Interface mutations in an antibody Fv directed at a KOW domain-containing protein

The target was a KOW domain-containing protein, possibly a single domain of it. Its site combined a largely hydrophobic patch of strands and an adjoining loop with a polar stretch of helix and loop.

Target: MNNQSNPQLGQLVKIRKGRNADQAAVIVAIADSKFVYIADGDKRKFDQPKKKNILHLELQPMISSEVVNSLNESGRVTNGKLRYAVHSFQESTNIQAEEKGD

Starting Fv: VH: QVQLVQSGAEVKKPGASVKVSCKASGYISIGDQIHWVRQAPGQGLEWMGRISLILPITKYAPRLQDRVTMTRDTSTSTVYMELSSLRSEDTAVYYCARAEDDTKLYWGQGTTVTVSS VL: DVVMTQSPLSLPVTLGQPASISCKSSQSLLNSDGNTLLNWFQQRPGQSPRRLIYWASNRASGVPDRFSGSGSGTDFTLKISRVEAEDVGVYYCMQSKPAPYTFGQGTRLEIK

Backbone model:
């Protein structure tokens, strides 16, 4: 099995399929080798994260240092930091989509 | 309301293990954590680690990480602290403390563990 | 580990007089949220610890207003404006920024 990447705390992800396809979120806990918990500070707040199979996620190269630091310090992260991390990621993605035009 | 109830006192021999329980009651949010803090007789406080009540997030004090294991049973809202390879210097009162966030902290009654020589 | 140093370690006080306890950390306790992660605890004889102050200066719920905390960076102070008999016990500062969380040695407050 080719396992190119390991999920990391604070890592940005996109959801691959379903109602929530292409929505971005942040890994806030690693359950095991197959599952993580994700949150975005909006629909999936830190107090109600979603458990997801890693195969249903597209792992992004972006890791939020603010989220990582908060999780390491206290085991918690604010919804504001989660929203900021997602927003920063979406802004870079939207800029690339706008460059391609409609 | 939120309450923490710990298991009763224990007497152990050197080399044994001890497992102390801490049961949380009341509404439990996903960010709630249990911290373990111990106090040897006549001594100060030592933080041993923390465990999330719901998420798989655990942090151990490096000095104890080879001997301490914290687990939880989410169906009963109970956390367990197990300390192995006991020594006489592990004789202490072991406290659990529930942190709901940075502003609210609740303490268990303490569990006396005596390691007899 | 962050070293927390308290002074004095023994503090005899006359009832009704003020008391002051110093705590110094070996590094800054300011986090990325702008909060200073310094806590003060009281432990009365035979009881579990009780938090008095969080974020260096915020009084925990139910703590009398004669207790106050101050300080920033690495230097912190707990003050009791008028010591009462029920204030007898040991006082600890604790940092909760980097793990392992660490306590000061404690200050024993006694009525003389």
């Amino acid at each position: 099995m080719n396992n190119q990447s390991n999920p990391q705390l604070g890592q940005l992800v996109k959801i691959r399929k379903g109602r929530n396809a292409d929505q971005a979120a942040v890994i806030v806990a690693i359950a095991d080798s197959k599952f993580v918990y994700i949150a975005d500070g909006d629909k999936r707040k830190f107090d109600q994260p979603k458990k997801k199979n890693i195969l249903h996620l597209e792992l992004q190269p972006m890791i939020s240092s603010e989220v990582v630091n908060s999780l390491n310090e206290s085991g918690r992260v604010t919804n504001g930091k989660l929203r900021y991390a997602v927003h920063s990621f979406q802004e870079s993605t939207n800029i690339q989509a706008e460059e391609k035009g409609d | 309301q939120v309450q923490l109830v710990q298991s009763g006192a224990e007497v152990k021999k050197p080399g044994a293990s001890v497992k102390v329980s801490c049961k949380a009651s009341g509404y439990i949010s996903i960010g709630d954590q249990i911290h373990w803090v111990r106090q040897a007789p006549g001594q100060g406080l030592e933080w041993m680690g923390r465990i999330s009540l719901i998420l798989p997030i655990t942090k151990y004090a490096p000095r104890l990480q080879d001997r301490v294991t914290m687990t939880r049973d989410t169906s009963t809202s109970t956390v367990y602290m197990e300390l192995s390879s006991l020594r006489s210097e592990d004789t202490a009162v072991y406290y659990c403390a529930r942190a709901e966030d940075d502003t609210k902290l609740y303490w268990g009654q303490g569990t006396t563990v005596t390691v007899s020589s | 580990d962050v070293v927390m140093t308290q002074s004095p370690l023994s503090l005899p006080v006359t009832l009704g007089q003020p008391a002051s306890i110093s705590c110094k950390s070996s590094q800054s306790l300011l986090n990325s949220d702008g909060n200073t992660l310094l806590n003060w605890f009281q432990q009365r004889p035979g009881q579990s610890p009780r938090r008095l102050i969080y974020w260096a200066s915020n009084r925990a719920s139910g703590v009398p207003d004669r207790f106050s905390g101050s300080g920033s960076g690495t230097d912190f102070t707990l003050k009791i404006s008028r010591v009462e008999a029920e204030d007898v016990g040991v006082y600890y500062c604790m940092q909760s920024k980097p793990a392992p969380y660490t306590f000061g040695q404690g200050t024993r407050l006694e009525i003389k």

All structures and effects on binding were computed, not measured. Antibody residues are marked HC (heavy chain) or LC (light chain) and numbered sequentially along each chain; unmarked residues belong to the target. Each mutant was compared with its parent, the best design up to that point.

HC Q33E changed a glutamine that hydrogen-bonded to the S74 backbone and lay against R76, while HC I54K changed a residue with no stable contact. The pair was predicted to weaken binding. No reliable complex was obtained, possibly because glutamate cannot donate a hydrogen bond as glutamine does.

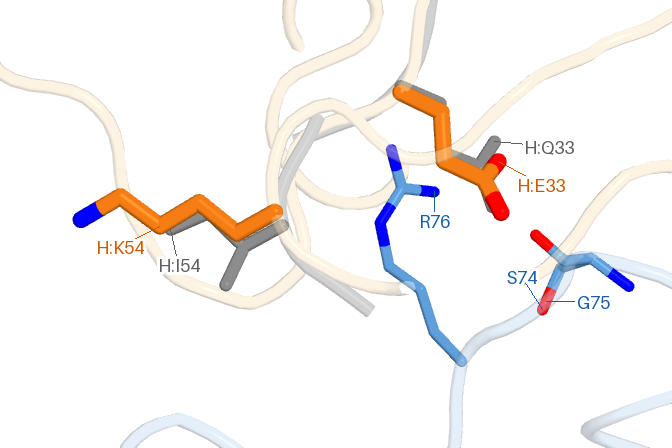
HC Q33E and HC I54K overlaid on the parent's pose near S74 and R76, with old side chains gray, new ones orange and target residues blue. Dashes in these pictures mark polar contacts in a single prediction; the description keeps to bonds found in a majority of the models.

HC Q33T altered the same glutamine, together with LC Y101L at a tyrosine bonded to the E73 backbone. This mutant was predicted to be damaging, and its placement was uncertain. Threonine may have been too short to reach S74, and leucine lacks a hydrogen-bonding side chain.

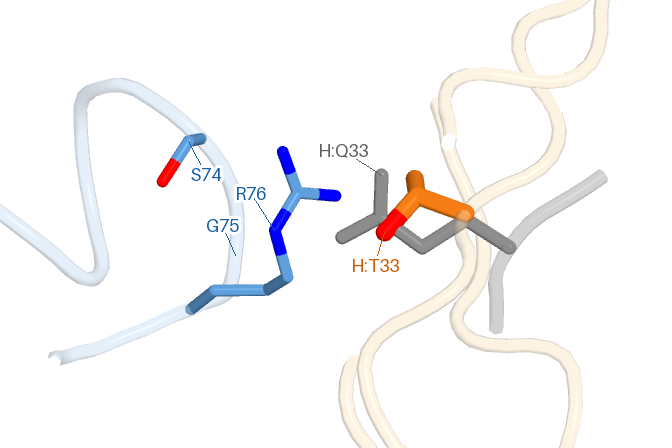
HC Q33T beside S74, G75 and R76.

HC R50H and HC A99E replaced an arginine that bonded to the N72 backbone and touched S74, and an alanine whose backbone bonded to R76. Weaker binding was predicted, with no dependable pose. Histidine's shorter reach or crowding by glutamate could have been responsible.

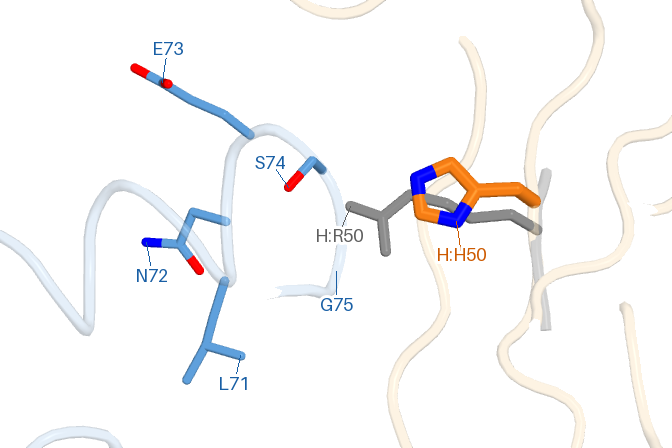
HC R50H facing L71 through G75.

HC I30L, at a residue resting on D47 and P49, was paired with LC S96D, at one without a steady contact. The combination was predicted to be damaging. Its binding mode was unresolved, and the contacts offered no clear explanation.

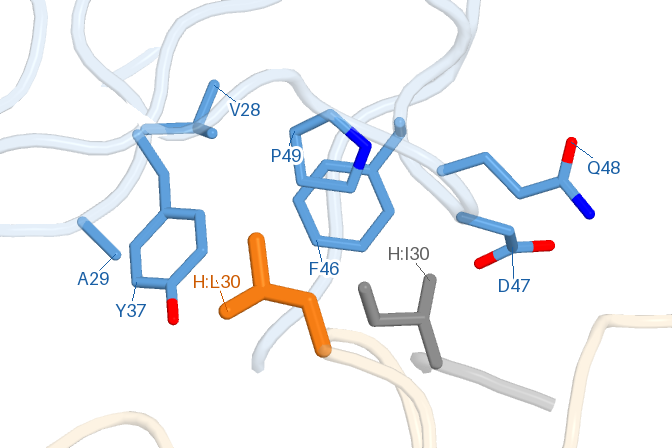
HC I30L near F46, D47 and P49.

HC I57D and HC D101S changed residues that only grazed the target, the former at V28 and G75, the latter at R76. They were predicted to be tolerated but were not retained. The aspartate brushed L71 and G75 and the serine brushed R76, suggesting that neither original side chain had contributed much.

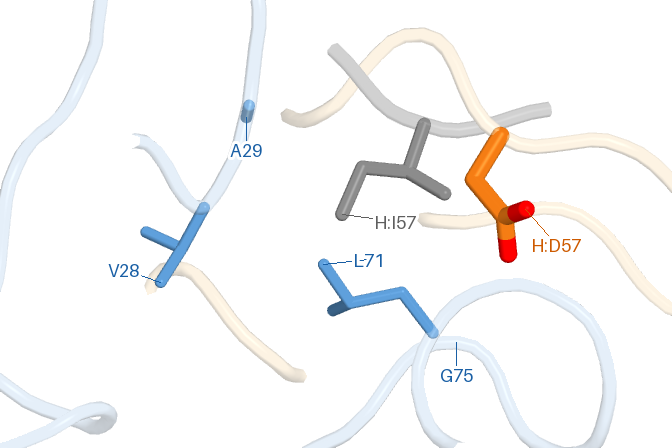
HC I57D with V28, A29, L71 and G75.

HC R50K exchanged the arginine contacting N72 and S74, and HC D101N the aspartate skimming R76. Binding was predicted to weaken, and the Fv could not be placed with confidence. Since HC D101 had accepted serine, loss of arginine's branched hydrogen-bonding group seemed the likelier cause.

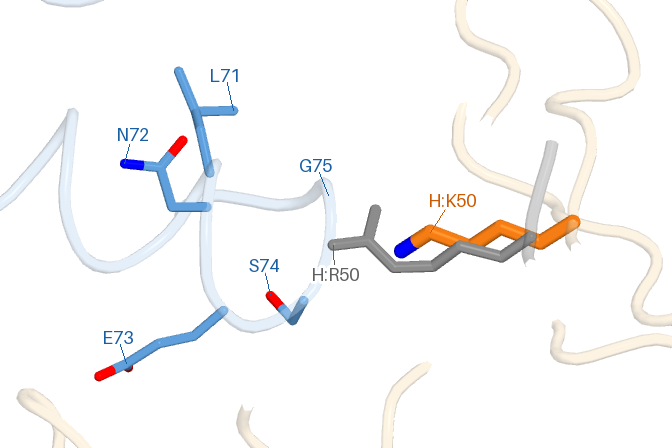
HC R50K beside N72, E73 and S74.

HC L55T replaced a leucine lying against Y37 and F46, and LC Y101R the tyrosine bonded to the E73 backbone. Predicted binding was essentially unchanged, and the parent was kept. Threonine touched A29 instead and arginine made no lasting contact, so neither original interaction appeared indispensable.

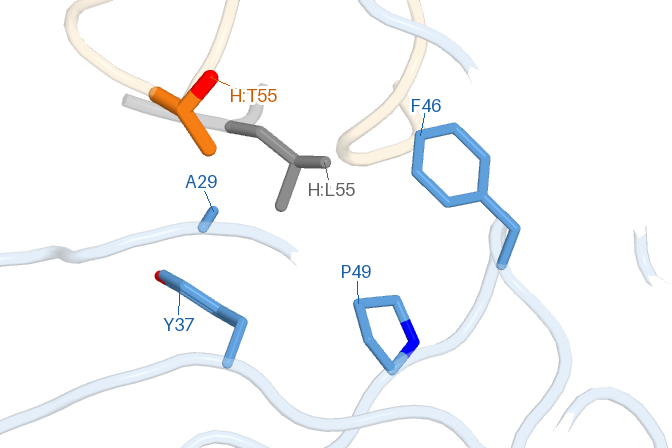
HC L55T among A29, Y37, F46 and P49.

HC Q33H, at the contact with S74 and R76, was combined with LC S32Y, at a serine hydrogen-bonded to K81. The mutations were predicted to be damaging and left the pose undefined. Either ring may have fitted poorly where a slimmer polar group had bonded.

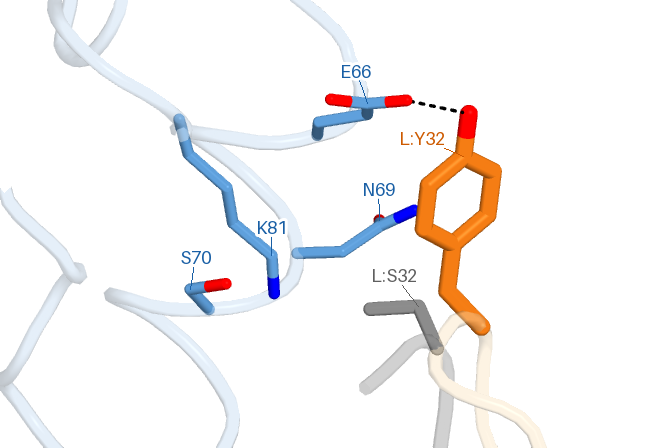
LC S32Y near E66, N69, S70 and K81.

HC Q33E, again at the S74 and R76 contact, was tested with LC N31D, at an asparagine lightly touching E73. This pair was predicted to weaken binding. No convincing complex emerged, consistent with a lost hydrogen-bond donor, although repulsion by E73 may have contributed.

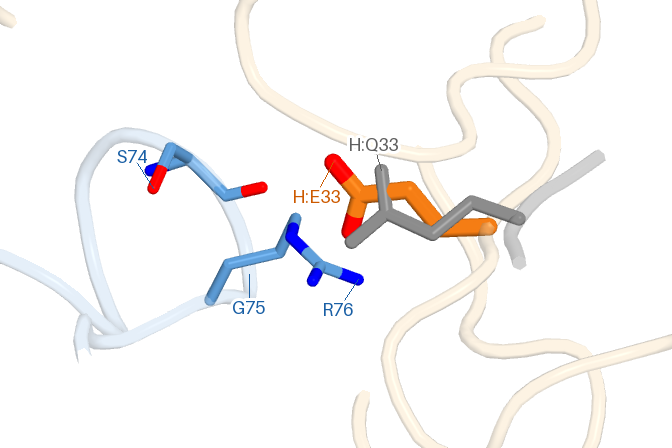
HC Q33E with S74, G75 and R76.

HC I57L reshaped the side chain grazing V28 and G75, and LC D33N neutralized an aspartate salt-bridged to K81. Together they were predicted to strengthen binding greatly, and this mutant became the parent. Leucine settled against L9 and A29, while asparagine held K81 through a hydrogen bond. Better hydrophobic packing was plausible, but the two contributions were not separated.

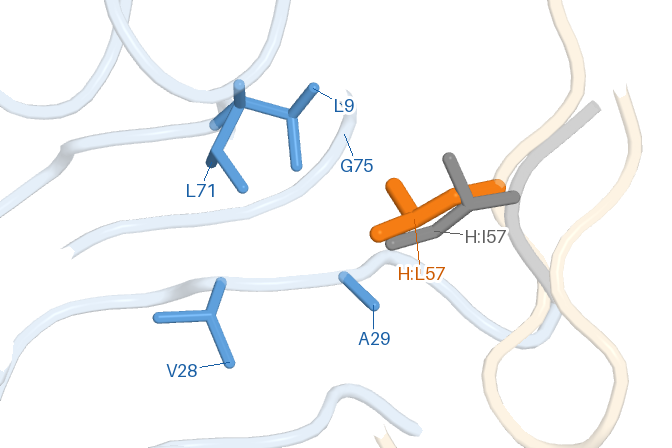
HC I57L near L9, V28 and A29.

LC N33Y replaced the new partner of K81, and LC K97H a lysine in marginal contact with E73. The result was predicted to be severely damaging, without a trustworthy pose. Tyrosine may have been too bulky beside K81, and histidine would have offered E73 less positive charge.

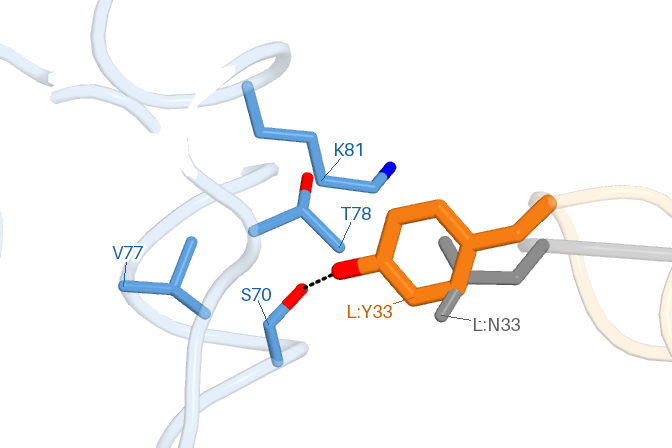
LC N33Y beside S70, V77, T78 and K81.

HC Q33D changed the contact with S74 and R76, and HC L55M a leucine now touching A29, Y37 and F46. Much weaker binding was predicted. The complex was poorly defined, perhaps because aspartate lacks both the length and the donor group of glutamine.

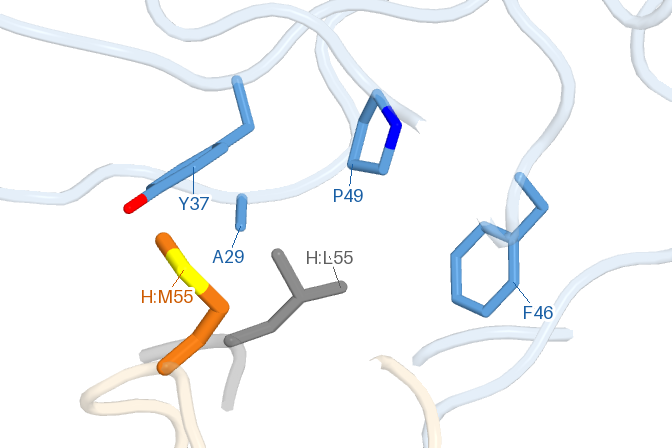
HC L55M overlaid on the parent's pose near A29, Y37 and F46.

The same two sets of contacts were altered by HC Q33R and HC L55Y. These were predicted to be strongly damaging, and no reliable arrangement was found. Both larger side chains could have crowded the interface, although loss of the glutamine alone might have sufficed.

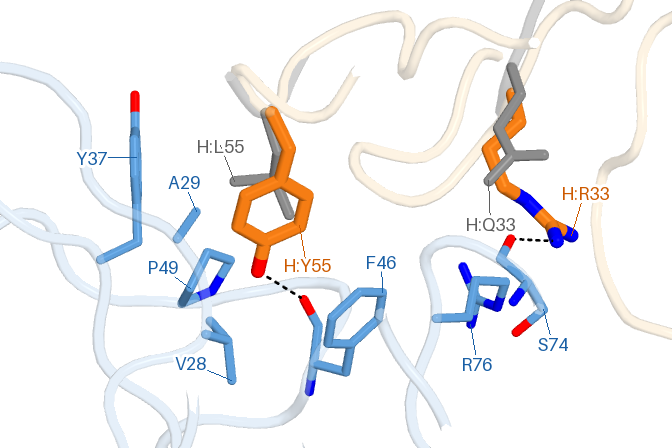
HC L55Y and HC Q33R with Y37, F46, S74 and R76.

HC D102Q replaced an aspartate salt-bridged to R76, and LC N33W the asparagine bonded to K81. Binding was predicted to weaken sharply, leaving the Fv's position uncertain. Lost charge pairing and the size of tryptophan were both reasonable explanations.

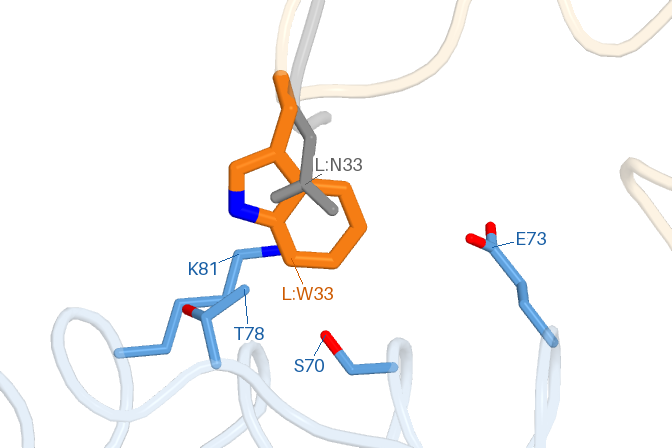
LC N33W overlaid on the parent's pose near S70, E73, T78 and K81.

HC I30H changed the residue against D47 and P49, and HC L57K the one against L9 and A29. This mutant was predicted to be highly damaging and gave no credible pose. Histidine may have crowded the loop, while lysine would have brought charge to a nonpolar surface.

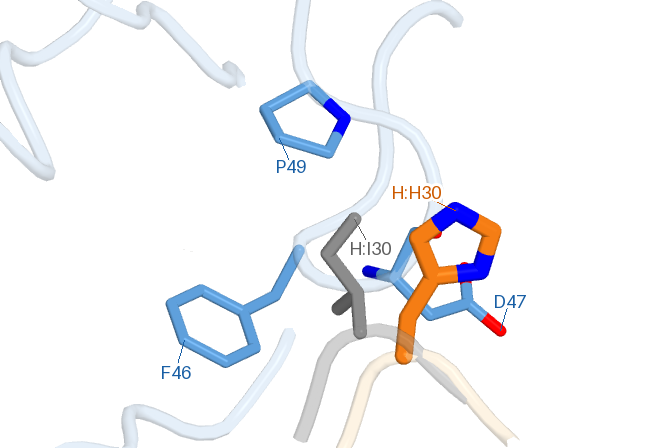
HC I30H overlaid on the parent's pose beside F46, D47 and P49.

HC I30A shortened the side chain on D47 and P49, and LC K97R replaced the lysine that scarcely reached E73. The pair was predicted to be highly advantageous and was carried forward into a new parent. Alanine kept both contacts and added a backbone-to-backbone hydrogen bond with D47, against which HC S29 now also rested. Arginine formed a salt bridge with E73. Closer approach of the loops and the new charge pair may both have helped.

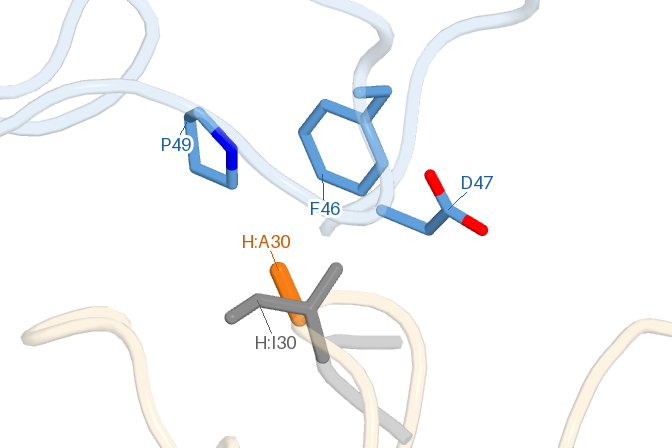
HC I30A with F46, D47 and P49.

HC A30T enlarged that alanine at D47 and P49, and LC N31S shortened the asparagine brushing E73. The mutations were predicted to weaken binding. Threonine touched F46, D47 and P49 and bonded to the D47 backbone, but serine had no steady partner, and packing was lost between HC S29 and D47 and between HC Q33 and R76. The branched side chain may have displaced its loop.

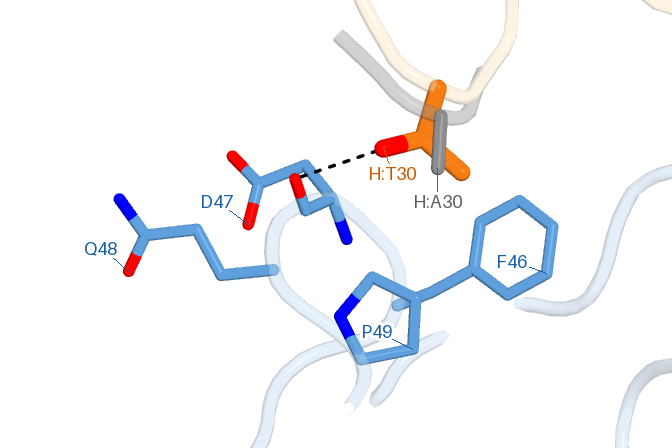
HC A30T facing F46 through P49.

HC L57I restored isoleucine at a position touching A29, and LC Y101E replaced the tyrosine bonded to the E73 backbone. The pair was predicted to be tolerated, and the parent was retained. Isoleucine lay against G75, and glutamate made no stable contact. HC R50 lost its bond to N72, but HC A30 reached F46, and new hydrogen bonds joined HC Q33 to R76 and the LC S32 backbone to E73. These shifts may have offset one another.

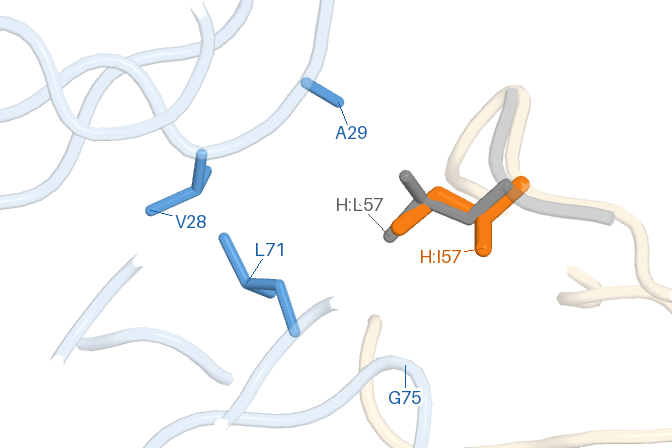
HC L57I with V28, A29, L71 and G75.

The best design carried HC I30A, HC I57L, LC D33N and LC K97R. It had a confidently modelled interface and was predicted to bind far more strongly than the starting Fv.

Final Fv: VH: QVQLVQSGAEVKKPGASVKVSCKASGYISAGDQIHWVRQAPGQGLEWMGRISLILPLTKYAPRLQDRVTMTRDTSTSTVYMELSSLRSEDTAVYYCARAEDDTKLYWGQGTTVTVSS VL: DVVMTQSPLSLPVTLGQPASISCKSSQSLLNSNGNTLLNWFQQRPGQSPRRLIYWASNRASGVPDRFSGSGSGTDFTLKISRVEAEDVGVYYCMQSRPAPYTFGQGTRLEIK

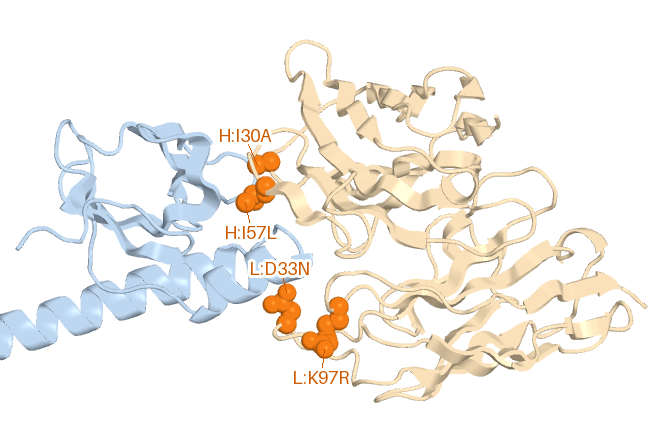
The final complex, with the target pale blue, the Fv pale orange and side chains differing from the start shown as orange spheres.

At the target's D47 and P49 loop, the predictions favored a small side chain, HC A30, that allowed backbone bonding, flanked by HC S29 on D47 and HC Y27 bonded to Q48. Nonpolar HC L55, HC P56 and HC L57 covered the patch around A29 and Y37, with some latitude at HC 55 and HC 57. Along the polar stretch, they favored the hydrogen-bond donors HC Q33 and HC R50 against the backbone from N72 to S74, acidic HC D102 against R76, basic LC R97 against E73, and small polar LC S32 and LC N33 against K81. The backbones of HC G31 and HC A99 also held R76, whereas LC Y101 appeared replaceable.

The predictions disfavored every mutant that replaced HC Q33, HC R50 or HC D102, put aromatic residues beside K81, or introduced leucine, histidine or threonine at HC 30. Because all mutations came in pairs, these single-position preferences remained inferences, with retention of HC Q33 the best supported.